# Designing a minibinder against the pathogenicity locus protein

The target is the pathogenicity locus protein from Bacillaceae.

Target sequence: MAVFQEAPSIGPSLAEKIVNDLEIYDLNTMKNKKGGELFDQLEKQLGVWTDPCVEDQIRCLIYYANNPQSRKRWFDFTQERKAYRIKYGYPDSRPAKAWYEINES

Starting binder sequence: MNYELYLRAVIRQVEENYERYLSAIRNGTDDEAEVAVHWAIFLFEQLAEAYGLFLEHTPENREELNRRVARQFRRIAELFEAYARRLQ

Here is the predicted structure of the unmutated complex.
Amino acid sequence: MAVFQEAPSIGPSLAEKIVNDLEIYDLNTMKNKKGGELFDQLEKQLGVWTDPCVEDQIRCLIYYANNPQSRKRWFDFTQERKAYRIKYGYPDSRPAKAWYEINES
Amino acid sequence: MNYELYLRAVIRQVEENYERYLSAIRNGTDDEAEVAVHWAIFLFEQLAEAYGLFLEHTPENREELNRRVARQFRRIAELFEAYARRLQ
Repeated sequence: MAVFQEAPSIGPSLAEKIVNDLEIYDLNTMKNKKGGELFDQLEKQLGVWTDPCVEDQIRCLIYYANNPQSRKRWFDFTQERKAYRIKYGYPDSRPAKAWYEINES
Repeated sequence: MNYELYLRAVIRQVEENYERYLSAIRNGTDDEAEVAVHWAIFLFEQLAEAYGLFLEHTPENREELNRRVARQFRRIAELFEAYARRLQ
């Protein structure tokens, strides 16, 4: 998706989900988002829990929106995400079905 | 949680991505290689977690899965070795 193509570590698949499932169309809207909350919203919209590095990519995009000269990649946010989830966990409403349970082939 | 299904899914992720990550490390730009080695680190962590959970909760059907897990850890180690060679 061309909307976020300048951002490091964001691929077309995740960009499409941000546009289509979260209805976010520009970096200015991303600036005020919180990565853990946005990831939880994405999982709720998708109906499945997903790989934790998707949250790292979301955190990377939010950071880029606030720091347009940043060259940080998704893996630069892994420790931040791990610390956040140790402290706050996931919502009680987190989808029970995992991505690997729907792609059984 | 279905621990066997999780382990099999992570094994499959290594199998499906190994050649692509190896190619990125050997033939890609510095950035592409660094991204690929970090995906390898992620898969290493996932495989270790999935295997640990499997061993703790699913004592049967071990032989086939144990051999496949060992093979994936060897593949991941090969990715790390390829990256180390690139840095020389």

Every structure and change in binding described here is predicted by computation, not measured.

## 1. F42L

F42, on binder helix 2, rests against target D51, P52 and C53. Where does F42L land relative to the starting design, the first baseline?

Prediction: Below it. No reliable bound structure emerges, perhaps because leucine cannot cover this patch as a flat aromatic ring does.

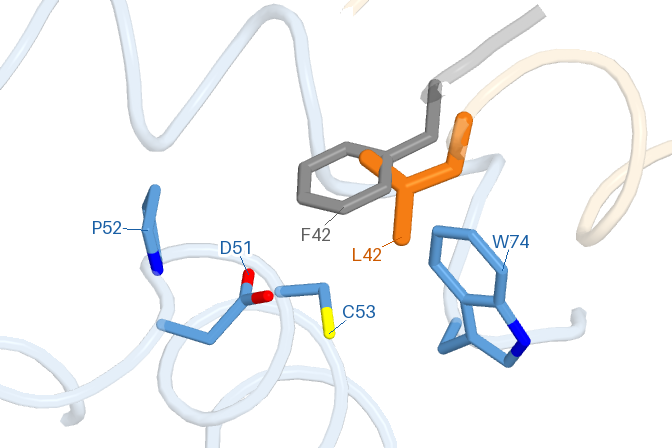
F42L beside target D51, P52, C53 and W74, with the old side chain gray, the new one orange and target residues blue. Here and below, any dashes link polar atoms that lie close in one sampled model; the discussion ignores those that don't recur across predictions.

## 2. D31Q+W39A

On binder helix 2, D31 forms a salt bridge with target R73, and W39 lies against target C53 and W74. Does D31Q+W39A raise predicted binding?

Prediction: No, it lowers it, and the binder's placement becomes uncertain. Losing the charge, the large ring or both could be responsible.

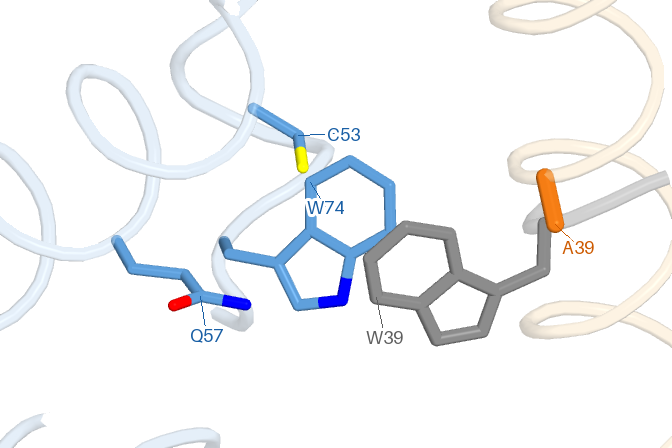
W39A with target C53, Q57 and W74.

## 3. R12Q

R12, on binder helix 1, makes no consistent contact with the target. True or false: R12Q weakens predicted binding?

Prediction: True, it becomes weaker. The complex is no longer modelled reliably, a result the contacts do not explain.

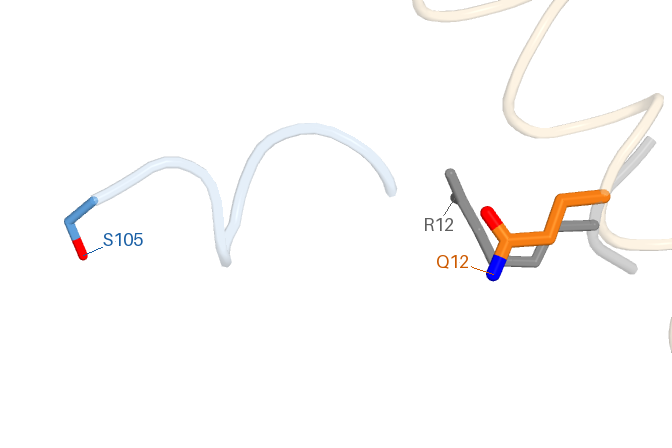
R12Q with target S105.

## 4. E34W

E34, on binder helix 2, forms a salt bridge with target R73 and touches target F75. Where does E34W stand against the baseline?

Prediction: Level with it, so E34 stays. Tryptophan keeps the F75 contact without the salt bridge, and binder F42 loses contact with target P52. The bridge may be dispensable, or the larger ring may compensate.

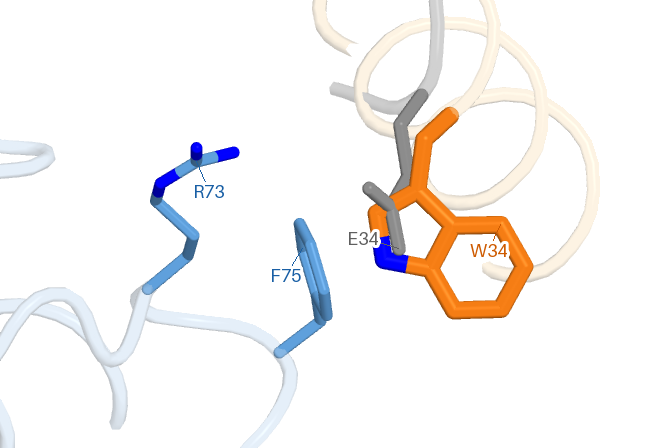
E34W with target R73 and F75.

## 5. H38Y

H38, on binder helix 2, sits against the aromatic target residues W74 and F75. Would the H38Y candidate be expected to bind less well than the baseline?

Prediction: Yes, less well. It has no dependable bound position; tyrosine may be too long for the space histidine occupies.

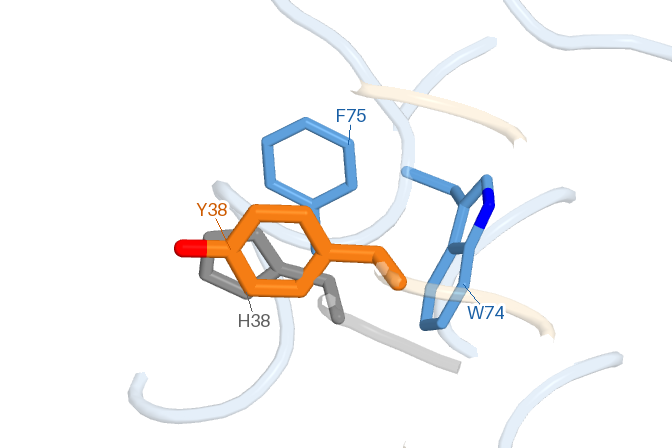
H38Y with target W74 and F75.

## 6. Q46T

Q46, on binder helix 2, only grazes target D51. Would dropping Q46T mean missing a better predicted binder?

Prediction: No, modelled binding declines, and the docking is uncertain. So light a contact explains little, though threonine's branching near the backbone may suit the helix poorly.

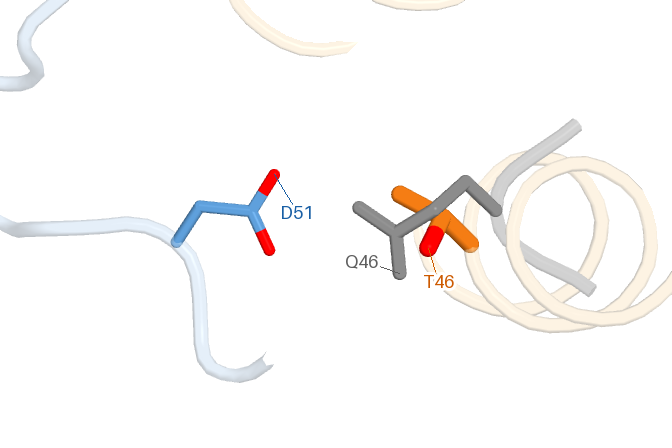
Q46T with target D51.

## 7. F42Y+A50R

Binder F42 contacts target D51, P52 and C53, while A50, further along binder helix 2, has no regular partner. Where does F42Y+A50R land relative to the baseline?

Prediction: Above it, and this candidate becomes the baseline. Y42 lies against target P52 and C53 and hydrogen-bonds to the C53 backbone, while R50 forms a salt bridge with target D51. Both the added hydroxyl and the positive charge plausibly help, but their contributions cannot be separated.

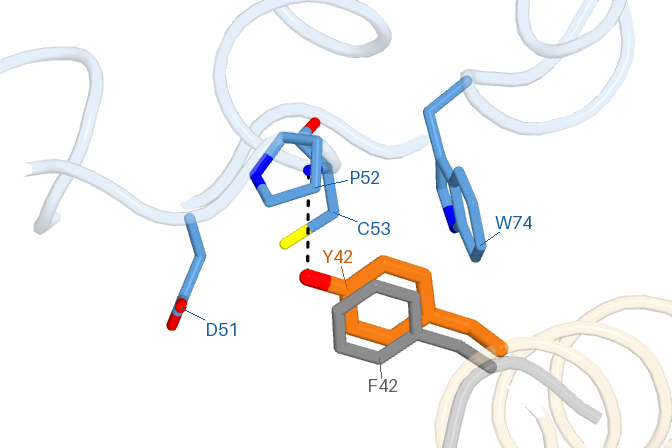
F42Y with target D51, P52, C53 and W74.

## 8. D31W+Y42W

Binder D31 pairs with target R73, and binder Y42 touches target P52 and C53, hydrogen-bonding to the latter's backbone. Does D31W+Y42W raise predicted binding?

Prediction: No, it lowers it sharply, leaving no trustworthy model of the complex. The substitutions remove a charge and a hydroxyl while adding bulk, and either could cause the decline.

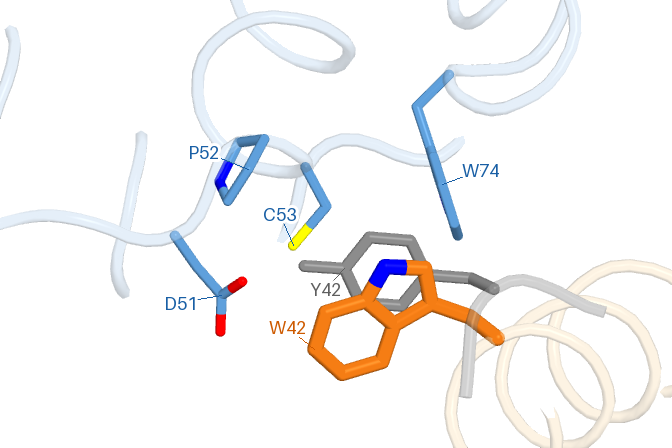
Y42W with target D51, P52, C53 and W74.

## 9. E45Q

E45, on binder helix 2, forms a salt bridge with target K82. True or false: E45Q weakens predicted binding?

Prediction: True, it becomes much weaker, and the binder cannot be placed reliably. Glutamine is about glutamate's size but neutral, which suggests that the charge is what matters.

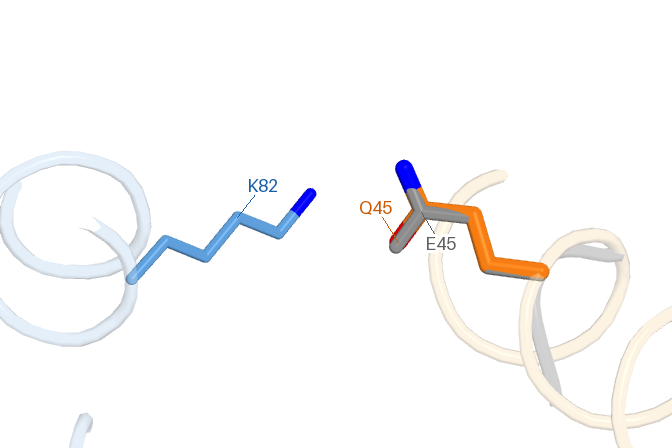
E45Q with target K82, the candidate superimposed on the earlier design's pose.

## 10. D31Q

Binder D31 forms a salt bridge with R73, in a target loop. Where does D31Q alone stand against the baseline?

Prediction: Far behind it, with no clear bound arrangement. Binder W39 is intact this time, so the decline belongs to position 31 and probably reflects the lost negative charge.

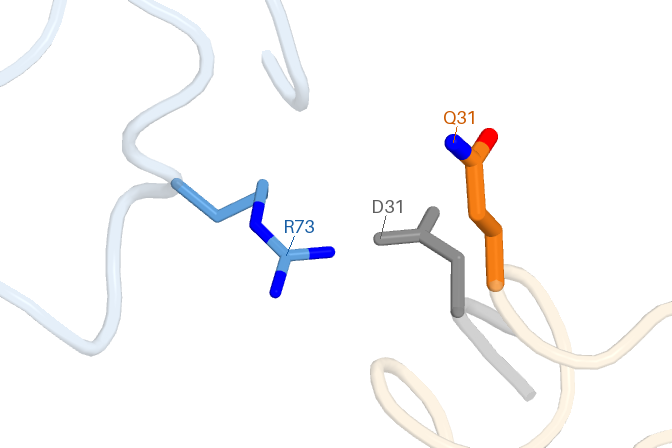
D31Q with target R73.

## 11. Y6W

In the current baseline, Y6 on binder helix 1 leans against W49, in a target loop. Would the Y6W candidate be expected to bind less well?

Prediction: No, it is expected to bind far better, and Y6W joins the baseline. W6 touches both target W49 and Y100, and binder M1 now also meets W49. The broader indole ring probably fills the space beside these aromatic residues more completely.

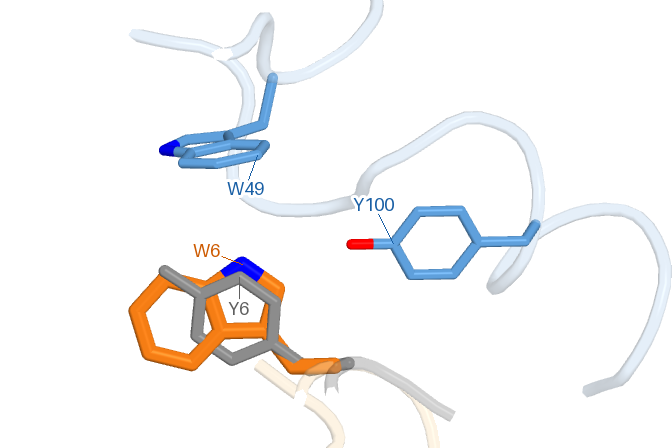
Y6W with target W49 and Y100.

## 12. Q46Y

Binder Q46 now just brushes target P52. Would leaving out Q46Y mean missing a better predicted binder?

Prediction: No, modelled binding falls steeply. Y46 contacts target W49, D51 and P52 and hydrogen-bonds to D51, while binder W6 gains packing and a hydrogen bond with target E101. However, binder M1 loses target W49, and binder N2 and L5 lose their packing against E101. The bulky ring may displace the binder's N-terminal end, costing more than the new contacts provide.

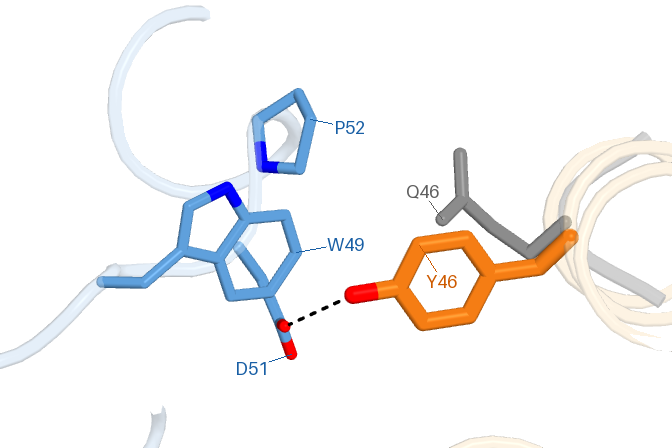
Q46Y with target W49, D51 and P52.

## 13. E45Q

With W6 in the baseline, binder E45 still pairs with target K82. Where does E45Q land relative to this baseline?

Prediction: Far below it, again without a reliable bound structure. The gain on helix 1 apparently cannot make up for this salt bridge.

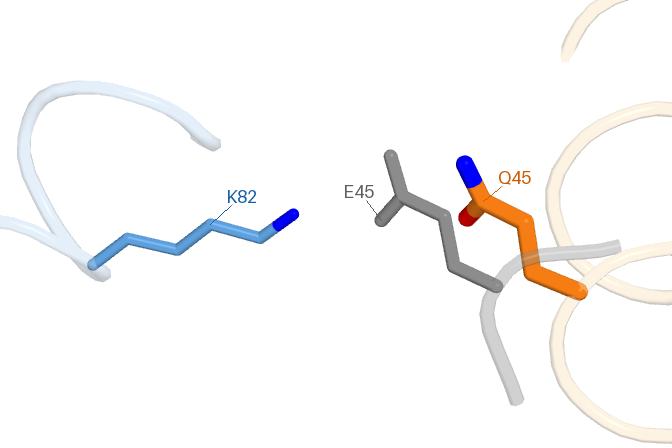
E45Q with target K82.

## 14. Y42L

Binder Y42 now nestles against target P52, C53 and W74 and hydrogen-bonds to the C53 backbone. Does Y42L raise predicted binding?

Prediction: No, it lowers it greatly, and the docking becomes uncertain. Leucine lacks both ring and hydroxyl. Since it also fares worse than phenylalanine here, the ring itself probably matters.

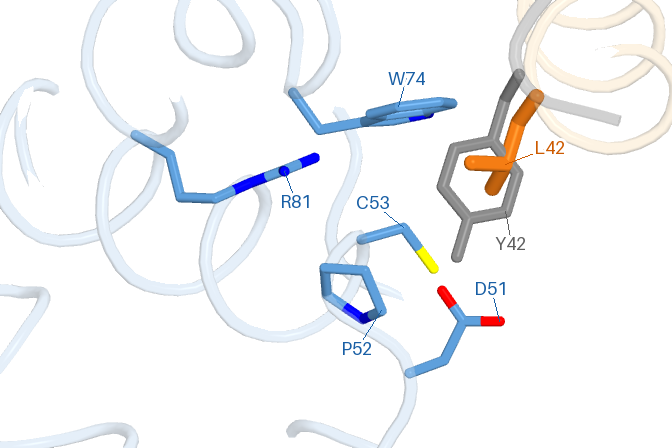
Y42L with target D51, P52, C53, W74 and R81.

## 15. V35E

V35, on binder helix 2, makes only glancing contact with target R73, W74 and F75. True or false: V35E weakens predicted binding?

Prediction: False, it becomes stronger, and V35E is carried forward. E35 forms a salt bridge with target R73, hydrogen-bonds to W74 and rests against F75. Binder D31 gains packing and a backbone hydrogen bond with R73, and binder H38 regains contact with W74. The longer side chain may help by reaching this patch, though charge and reach change together here.

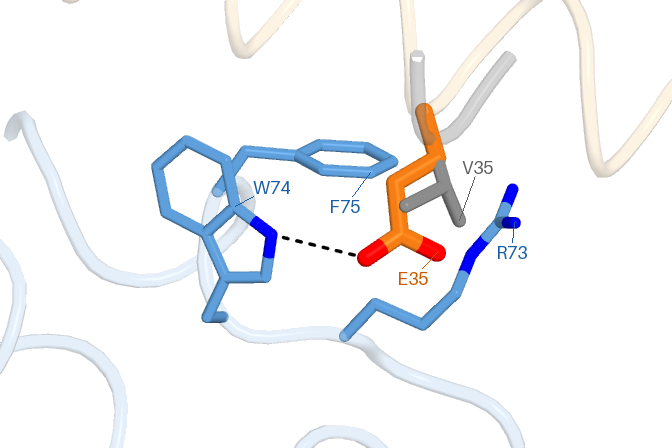
V35E with target R73, W74 and F75.

## 16. L5F+R50E

L5, on binder helix 1, contacts target Y100 and E104, and binder R50 pairs with target D51. Where does L5F+R50E stand against the baseline?

Prediction: Far behind it, with no dependable placement. Glutamate could repel target D51, and phenylalanine could crowd target Y100, but neither effect is isolated.

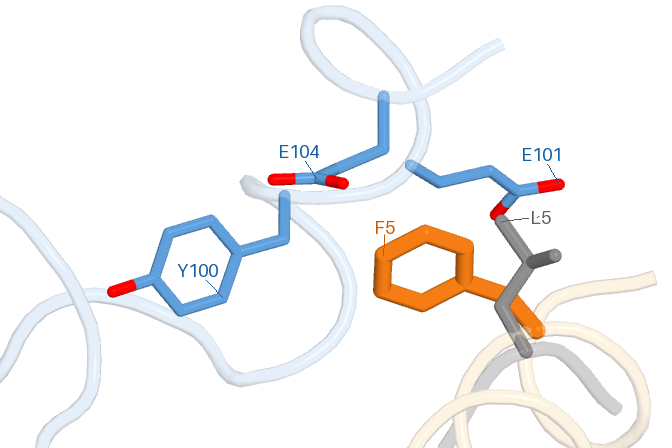
L5F with target Y100, E101 and E104.

## 17. E35L

Binder E35 has a salt bridge to target R73, a hydrogen bond to W74 and contact with F75. Would the E35L candidate be expected to bind less well than the baseline?

Prediction: No, about as well, and the baseline keeps E35. Leucine lies against target W74 and F75 without either polar interaction. Binder Q13 gains a hydrogen bond to target D51, while binder D31 and H38 lose packing against target R73 and W74, respectively. Hydrophobic contact may offset the losses, so charge seems optional here.

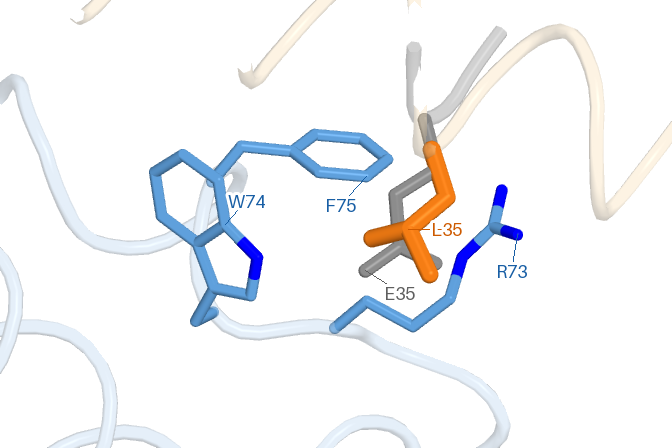
E35L with target R73, W74 and F75.

## 18. N2R+E35W

N2, in the binder's N-terminal loop, touches target E101 and shares a backbone hydrogen bond with it. Binder E35 engages target R73, W74 and F75. Would discarding N2R+E35W mean missing a better predicted binder?

Prediction: No, computed binding drops heavily, and the bound arrangement is unclear. Tryptophan may be too bulky at position 35, or arginine may disturb the N-terminal contacts.

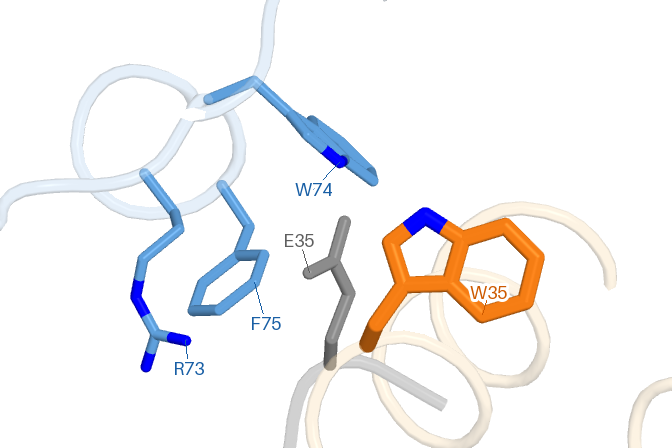
E35W with target R73, W74 and F75.

## 19. M1P+H38E

M1, at the binder's N terminus, rests on target W49, and binder H38 meets target W74 and F75. Where does M1P+H38E land relative to the baseline?

Prediction: Below it. P1 only skims target E101, although E38 keeps both aromatic contacts and binder W6 regains target Y100. The cost could come from losing methionine's contact with W49 or from placing a carboxylate against aromatic rings.

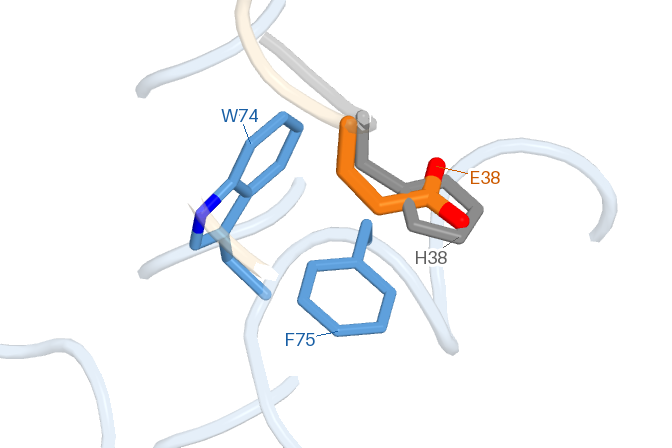
H38E with target W74 and F75.

## The resulting design

The best design overall carries Y6W+V35E+F42Y+A50R. It is predicted to bind far better than the starting design, and its interface is modelled with confidence.

Final binder sequence: MNYELWLRAVIRQVEENYERYLSAIRNGTDDEAEEAVHWAIYLFEQLAERYGLFLEHTPENREELNRRVARQFRRIAELFEAYARRLQ

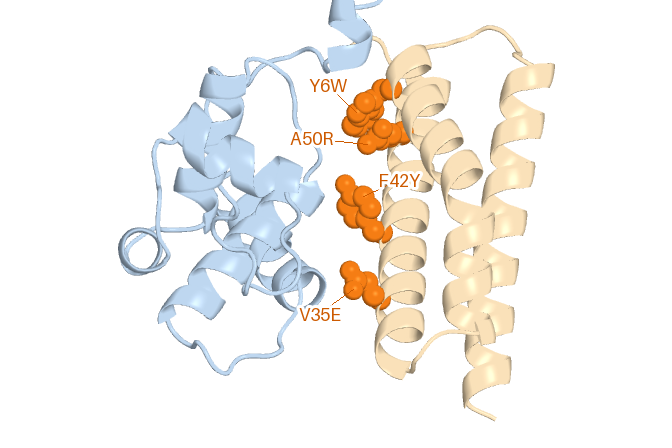
The whole final complex, with the target pale blue, the binder pale orange and the side chains that differ from the start as orange spheres.

## What this target wants from a binder

The predictions favor acidic side chains on binder helix 2 facing the target's basic residues: D31 for target R71 and R73, and E45 for target K82. Replacing either with glutamine is very costly. Binder E34 and E35 also pair with R73 but are more tolerant, since tryptophan at 34 or leucine at 35 does about as well, each still touching target F75.

Around target P52, C53, W74 and F75, the predictions favor binder rings: H38, W39 and Y42, with R50 nearby to pair with target D51. The support for W39, for R50 and for tyrosine over phenylalanine at 42 comes only from paired substitutions.

On binder helix 1, tryptophan at position 6, against target W49, gives the largest predicted gain. Binder M1 also meets W49, binder N2 meets target E101, and binder L5 and A9 supply hydrophobic contact with target Y100.

In the binder, the predictions argue against leucine at 42, tyrosine at 38, glutamine at 12, and threonine or tyrosine at 46. They favor added contacts that leave the rest of the interface in place.